Engineer: The target is a carboxypeptidase regulatory-like domain-containing protein from Pirellulaceae.

Target sequence: MATIYRCALCAFMLISLGCYQDHGLPLEEVSGLVTQDGTPLEGVTLEFRPESGRTSFGRTDSAGKYQLQYTETIDGGMIGKHTVEIRVPQRQPSQIPGFAEMDKEERMMLMKYDRVTWPNAVAVTEGNDNVIDFELNEAN

Starting minibinder, 65 residues: MSEKRYKIDLFLYLASERDSVEVKMKAEVSEEELLSIIAIMRKLRKIAKANKILMFPQLNVEEVN

Where does the binder sit?

Analyst: Its strands lie across target Arg54, Phe57 and Met109 to Tyr113, while its helix meets target Ile96, Leu110 and an acidic patch around Glu106. Every structure and outcome here is computed, not measured.

Engineer: Binder Pro57 rests on target Met109. Does Pro57Ala hurt or help binding?

Analyst: Neither, by prediction. Alanine keeps that contact, so the proline ring seems dispensable. The starting design remains the incumbent, the best so far, on which each trial builds.

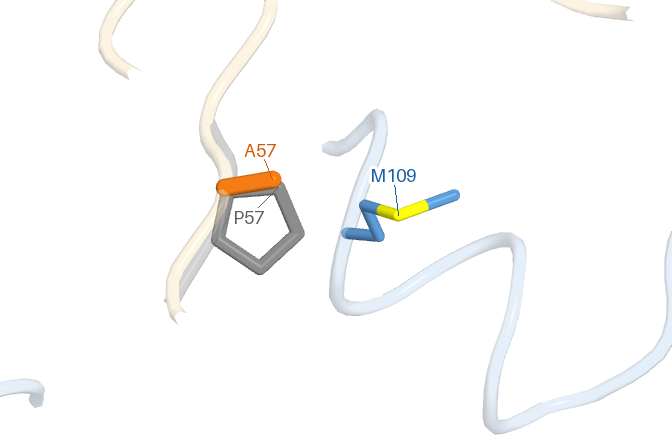
Pro57Ala beside target Met109, with the old side chain gray, the new one orange and target residues blue. The close-ups each come from a single predicted structure, whose polar contacts are dashed; some don't hold up in repeat predictions, and the text doesn't count them.

Engineer: What's the likely effect of Phe56Met + Pro57Arg + Asn60Ser? The originals touch target Thr45 and Phe57, Met109, and Lys112 and Tyr113, respectively.

Analyst: Likely no real change, so the incumbent stays. Methionine still meets target Phe57 and arginine Met109, perhaps preserving enough packing, though serine only grazes the target.

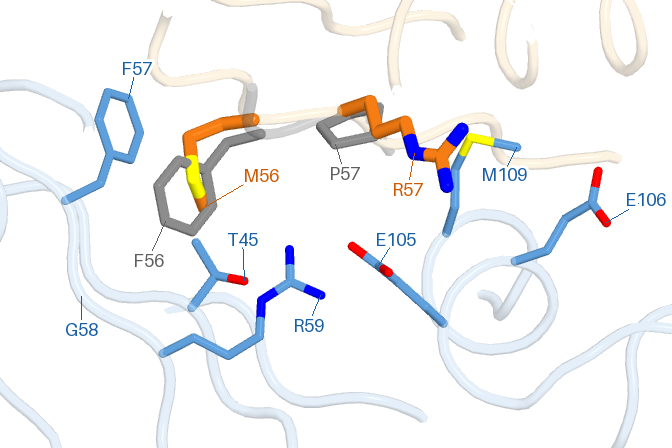
Phe56Met and Pro57Arg near target Thr45, Phe57 and Met109.

Engineer: Binder Arg45 forms salt bridges with target Asp103 and Glu105, Lys52 touches target Glu72, and Asn60 hydrogen-bonds to target Tyr113's backbone. Does Arg45Gln + Lys52Arg + Asn60Val make it stickier?

Analyst: No, it is predicted to be less sticky. The bridges and hydrogen bond go, and the new arginine hardly reaches the target, though valine touches target Tyr113. Any of these losses could contribute.

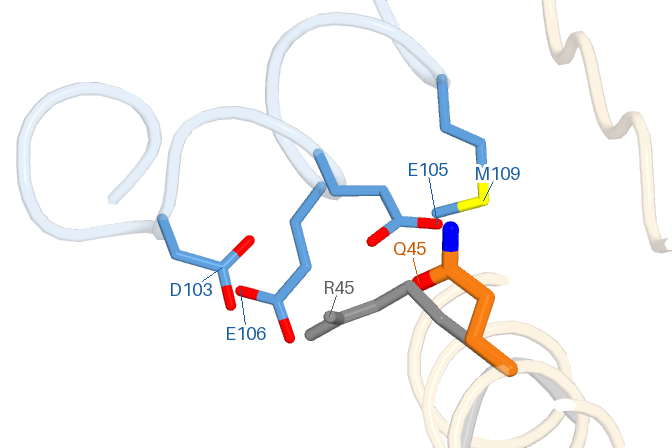
Arg45Gln near target Asp103 and Glu105.

Engineer: Binder Glu17, in a loop, leans on target Ile74. Is Glu17Ser favourable or unfavourable?

Analyst: Neither; it looks neutral in the model and is not kept. Serine only brushes target Arg54 and Thr71, suggesting the original contact matters little.

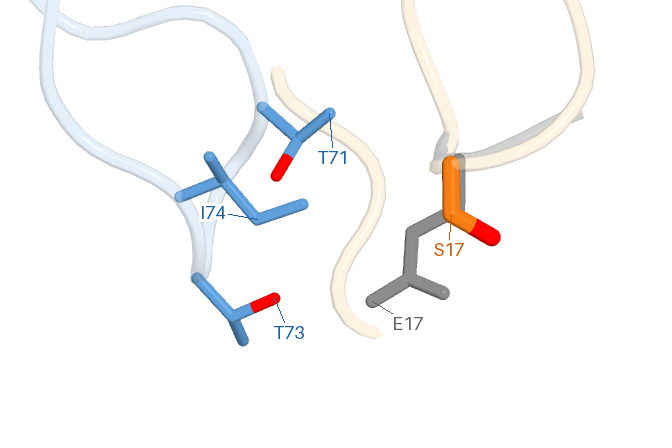
Glu17Ser near target Thr71 and Ile74.

Engineer: Binder Ser20 touches target Arg54, and helix residue Ile38 meets target Ile96 and Leu110. Does Ser20Asp + Ile38Phe hurt or help?

Analyst: It helps, by prediction, and becomes the incumbent. Aspartate stays against target Arg54, while phenylalanine keeps both partners and adds target Met102. Binder Leu34 and Leu35 also reach target Pro97. Fuller hydrophobic packing or charge complementarity could explain the gain.

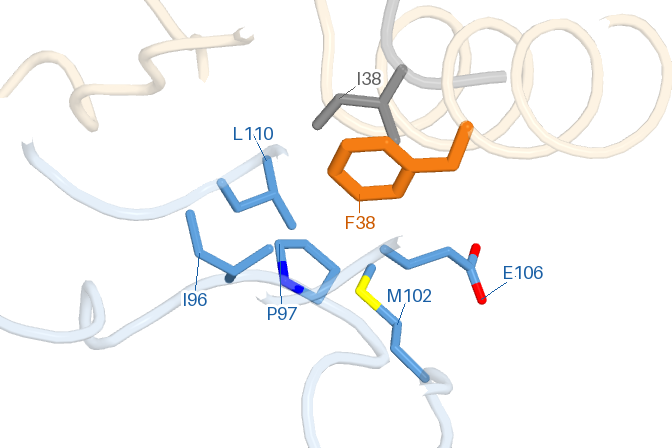
Ile38Phe among target Ile96, Met102 and Leu110.

Engineer: What's the likely effect of Tyr6Lys + Leu59Phe? Tyrosine rests on target Pro97; leucine contacts target Met109 and Leu110, bonding backbone to backbone with the former.

Analyst: Likely a large loss in binding. Lysine abandons target Pro97. Phenylalanine keeps the backbone bond, but trades packing against target Met109 for Ile96. Either disturbance may be costly.

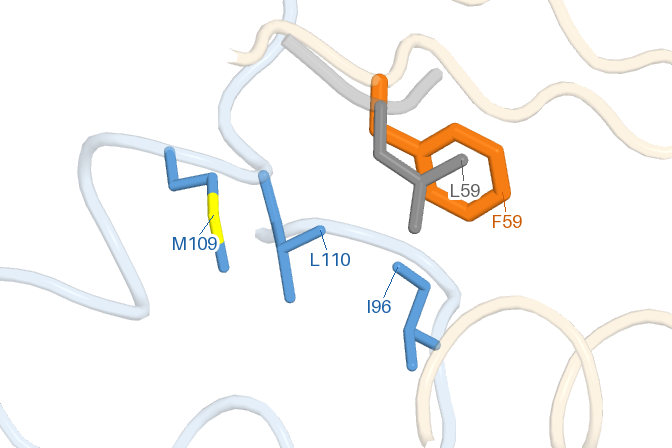
Leu59Phe near target Ile96, Met109 and Leu110.

Engineer: Binder Gln58, on the third strand, hydrogen-bonds to target Arg87 and lies against target Tyr113. Does Gln58Ala make it stickier?

Analyst: No, far less sticky in the prediction. Alanine cannot make that bond and scarcely reaches target Tyr113, so glutamine's length and polar tip probably matter.

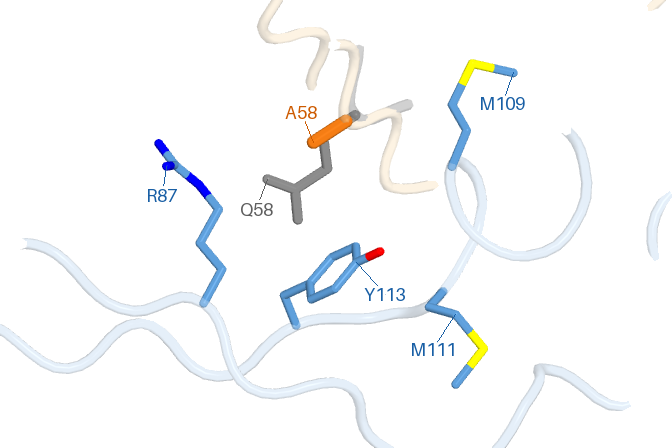
Gln58Ala near target Arg87 and Tyr113.

Engineer: On the same strand, binder Phe56 meets target Phe57. Is Phe56Val favourable or unfavourable?

Analyst: Favourable, as modelled, and it is carried forward. Valine keeps the same partner, so the contacts don't explain the gain. Its branched side chain generally suits strands, which may contribute.

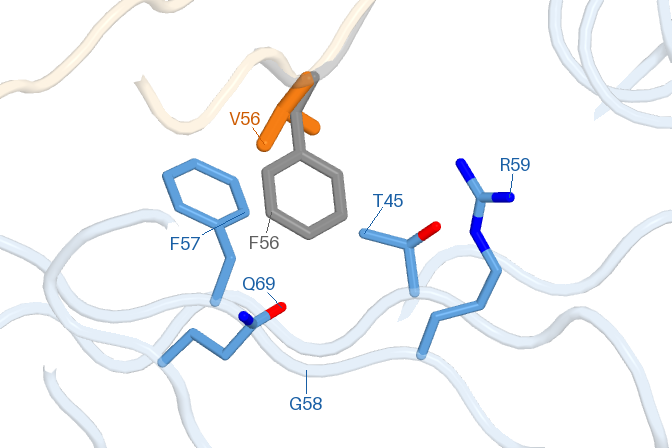
Phe56Val near target Thr45 and Phe57.

Engineer: Does Phe11Leu + Arg42Met + Leu59Met hurt or help? Phenylalanine touches target Phe57, arginine pairs with target Glu106, and leucine contacts target Met109 and Leu110.

Analyst: It is predicted to hurt. Binder Leu11 loses target Phe57, Met42 packs without a salt bridge, and Met59 keeps its backbone bond to target Met109 but loses the packing there. The blame cannot be divided.

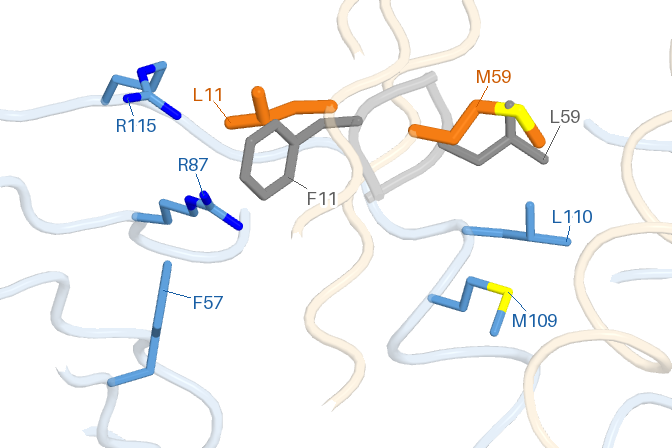
Leu59Met and Phe11Leu near target Phe57, Met109 and Leu110.

Engineer: What's the likely effect of Phe11Asn + Phe38Tyr? The first ring touches target Phe57, the second target Ile96, Met102 and Leu110.

Analyst: Likely a loss in binding. Tyrosine retains those partners, while asparagine finds no lasting contact. Lost aromatic packing is a plausible cause, though a hydroxyl among hydrophobic neighbours could also cost something.

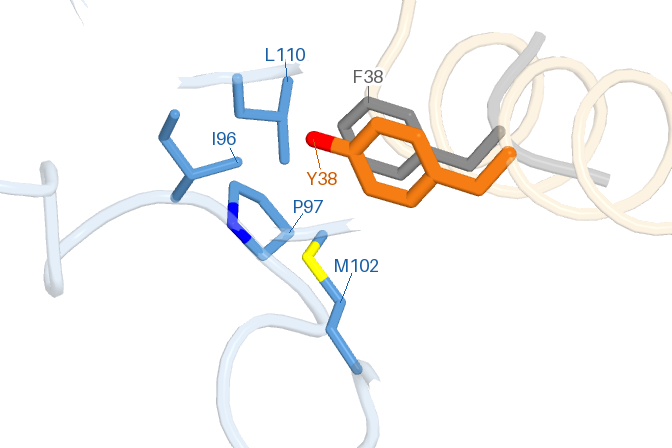
Phe38Tyr among target Ile96, Met102 and Leu110.

Engineer: Binder Ala15 skims the target around Arg54, Leu34 touches target Pro97, and Asn60 hydrogen-bonds to target Lys112. Does Ala15Leu + Leu34Tyr + Asn60Gln make it stickier?

Analyst: No, it is computed to be much less sticky. Leucine reaches target Arg54 and Phe57, and tyrosine bonds to target Pro97's backbone. But glutamine loses the hydrogen bond and binder Phe11 leaves target Phe57, so added bulk may displace useful contacts.

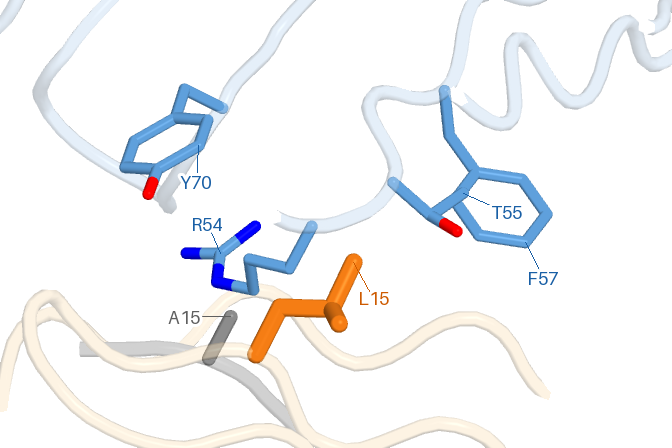
Ala15Leu near target Arg54 and Phe57.

Engineer: Binder Ile53 grazes target Glu72, and Leu54 sits against target Gln69 and Thr71. Is Ile53Arg + Leu54Phe favourable or unfavourable?

Analyst: Strongly unfavourable, by prediction. The binder can no longer be placed reliably, so there are no trustworthy contacts to explain why.

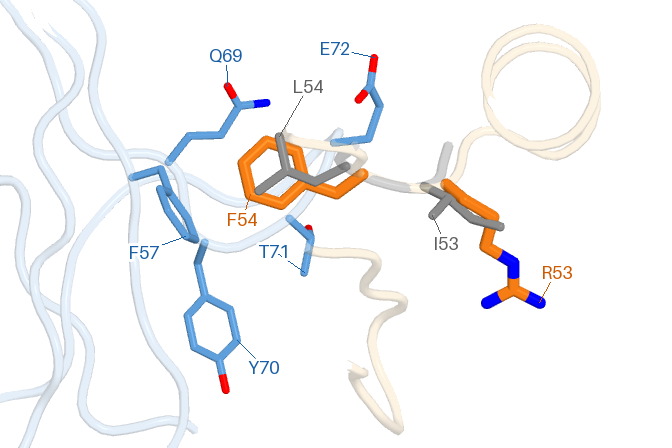
Leu54Phe and Ile53Arg with target Gln69, Thr71 and Glu72.

Engineer: Binder Arg45 pairs with target Asp103, and Gln58 rests on target Tyr113. Does Arg45Gln + Gln58Glu hurt or help?

Analyst: It hurts in the model, although glutamate gains salt bridges to target Arg87 and Arg115. Losing arginine's charge beside the acidic patch may outweigh them, or the glutamate may be costly to bury.

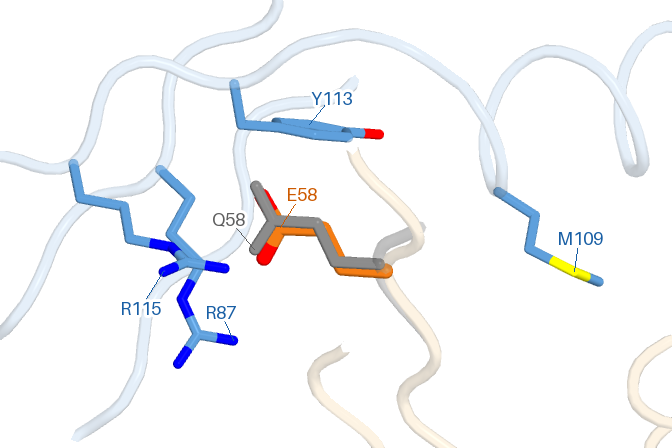
Gln58Glu near target Arg87, Tyr113 and Arg115.

Engineer: What's the likely effect of Pro57Ala + Glu62Asn + Glu63Gln? Binder Pro57 touches target Met109, Glu62 forms a salt bridge with target Lys112, and Glu63 just brushes target Gln95.

Analyst: Likely a large gain in binding, giving a new incumbent. Alanine keeps its contact, asparagine hydrogen-bonds to target Lys112, and glutamine settles against target Gln95. Binder Gln58 also bonds to target Thr45. Pro57Ala alone looks neutral in its earlier trial, which hints at the new amides without isolating either.

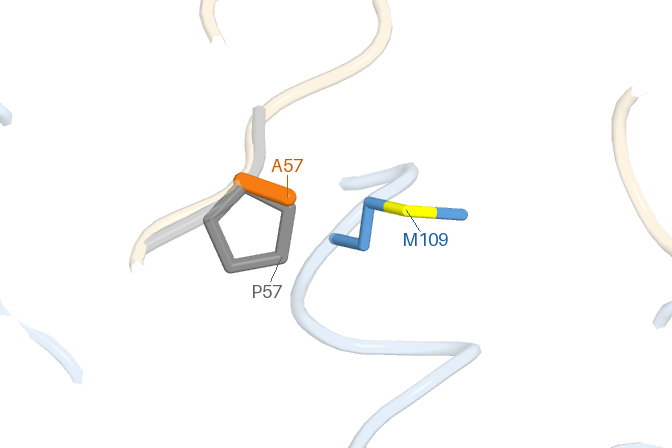
Pro57Ala beside target Met109, with the old binder laid onto the new pose.

Engineer: Binder Arg18 skims target Arg54, Leu35 touches target Pro97, and Asn60 bonds to target Lys112. Does Arg18Gln + Leu35Ile + Asn60Ile make it stickier?

Analyst: No, it is expected to be far less sticky. Glutamine stays peripheral, binder Ile35 loses its contact, and Ile60 exchanges the hydrogen bond for packing against target Tyr113. Those losses are the likelier causes.

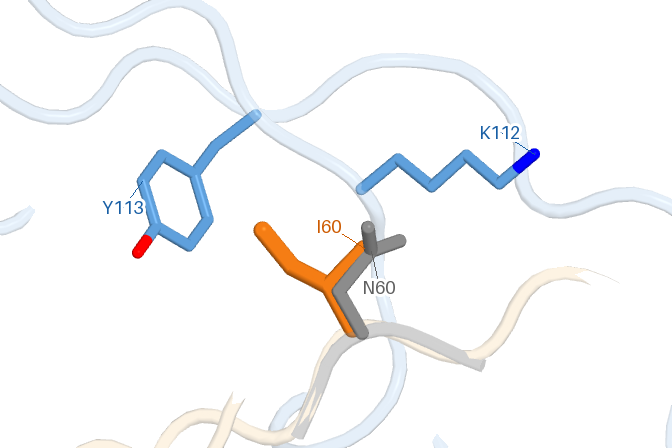
Asn60Ile near target Lys112 and Tyr113.

Engineer: Is Asp20Glu + Phe38Leu + Arg45Gln favourable or unfavourable? Aspartate touches target Arg54, phenylalanine the hydrophobic patch around target Met102, and arginine target Glu105.

Analyst: Very unfavourable, as predicted. Glutamate gains a salt bridge to target Arg54, but leucine falls short of target Met102 and glutamine moves to target Met109. A poorer fit along the helix may dominate.

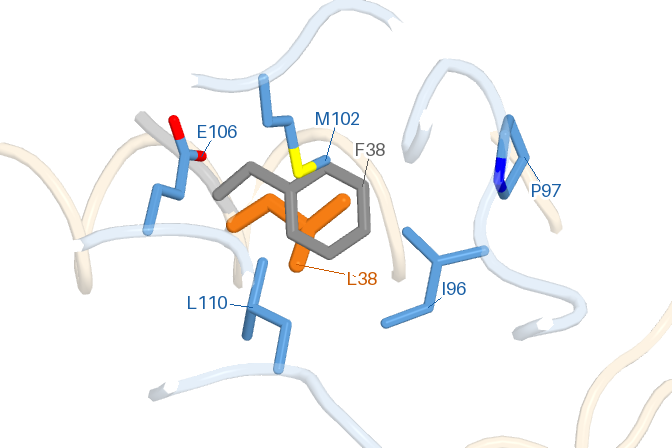
Phe38Leu among target Ile96, Met102 and Leu110.

Engineer: Binder Glu31, in the helix, lies against target Pro97. Does Glu31Met hurt or help?

Analyst: It hurts greatly in the prediction. Methionine finds no stable partner, the binder shifts, and its Tyr6, Leu34 and Leu35 all leave target Pro97. Glutamate seems to help hold this cluster in place.

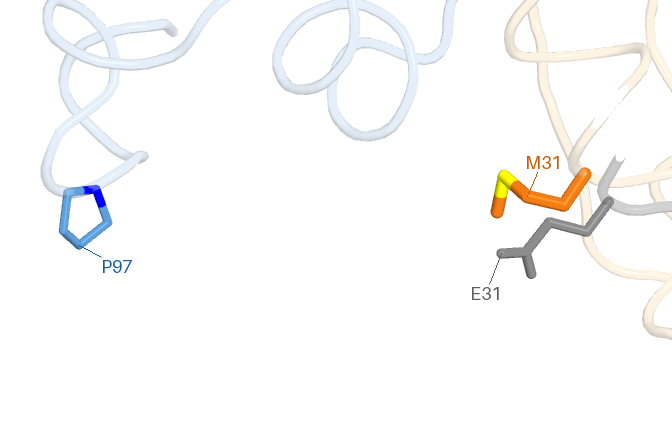
Glu31Met with target Pro97.

Engineer: What's the likely effect of Glu31Pro + Gln58His? Glutamate touches target Pro97; glutamine bonds to target Thr45 and contacts target Tyr113.

Analyst: Likely a large loss in binding. Histidine keeps both partners and adds target Arg87, but proline makes no lasting contact and the binder again slips off target Pro97. The resemblance to Glu31Met points toward position 31.

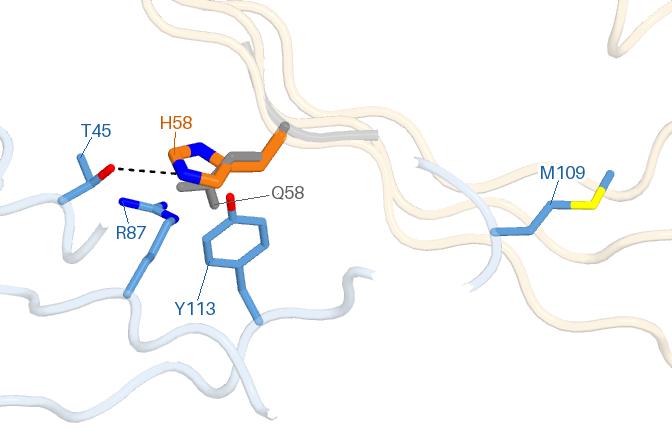
Gln58His near target Thr45, Arg87 and Tyr113.

Engineer: Binder Ser16 makes a backbone hydrogen bond to target Arg54. Does Ser16Asp make it stickier?

Analyst: No, about equally sticky as modelled, and the incumbent stays. The bond persists, presumably because it doesn't depend on the side chain.

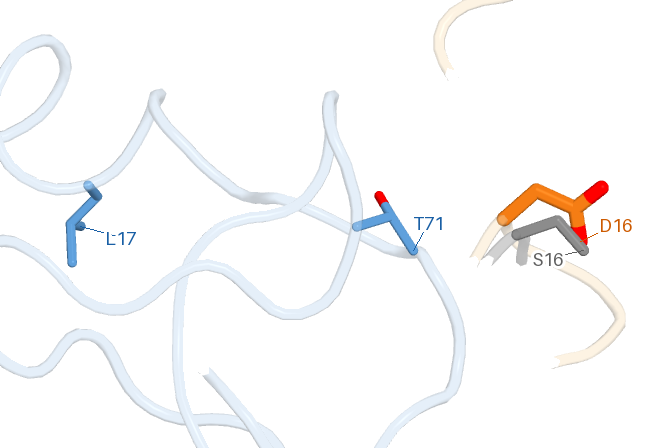
Ser16Asp with target Leu17 and Thr71.

Engineer: Which design is best overall?

Analyst: The one carrying Ser20Asp + Ile38Phe + Phe56Val + Pro57Ala + Glu62Asn + Glu63Gln. It is predicted to bind far better than the start, with a confidently modelled interface.

Final sequence: MSEKRYKIDLFLYLASERDDVEVKMKAEVSEEELLSIFAIMRKLRKIAKANKILMVAQLNVNQVN

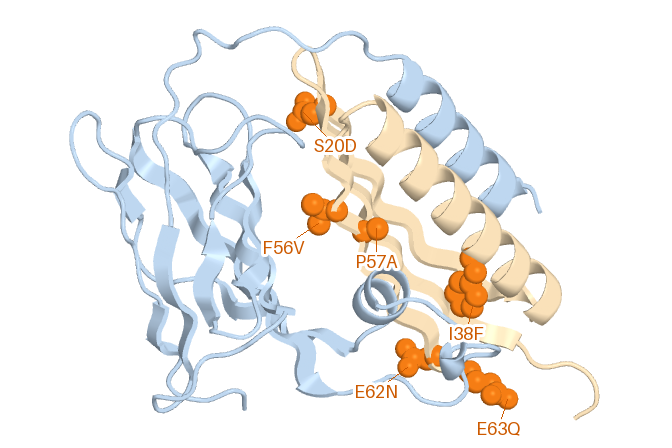
The final complex, with the target pale blue, the binder pale orange and side chains that differ from the start as orange spheres.

Engineer: What does this target want from a binder?

Analyst: The predictions favour a helix that sets Phe38 against target Ile96, Met102 and Leu110, with binder Glu31, Leu34 and Leu35 joining Tyr6 around target Pro97. They also favour keeping binder Arg42 and Arg45 beside the acidic patch and aromatic Phe11 against target Phe57. Among these positions, only 31 is tested alone.

Along the binder's third strand, they favour compact valine at 56, a long polar glutamine at 58, leucine at 59 against target Met109, and neutral amides at 60, 62 and 63 facing target Lys112 and Gln95. Binder positions 16, 17 and 57 appear more tolerant.

They argue against replacing binder Glu31, trimming Gln58 to alanine, or combining Ile53Arg with Leu54Phe. Extra salt bridges or bulk bring no predicted benefit in the trials where established contacts disappear alongside them.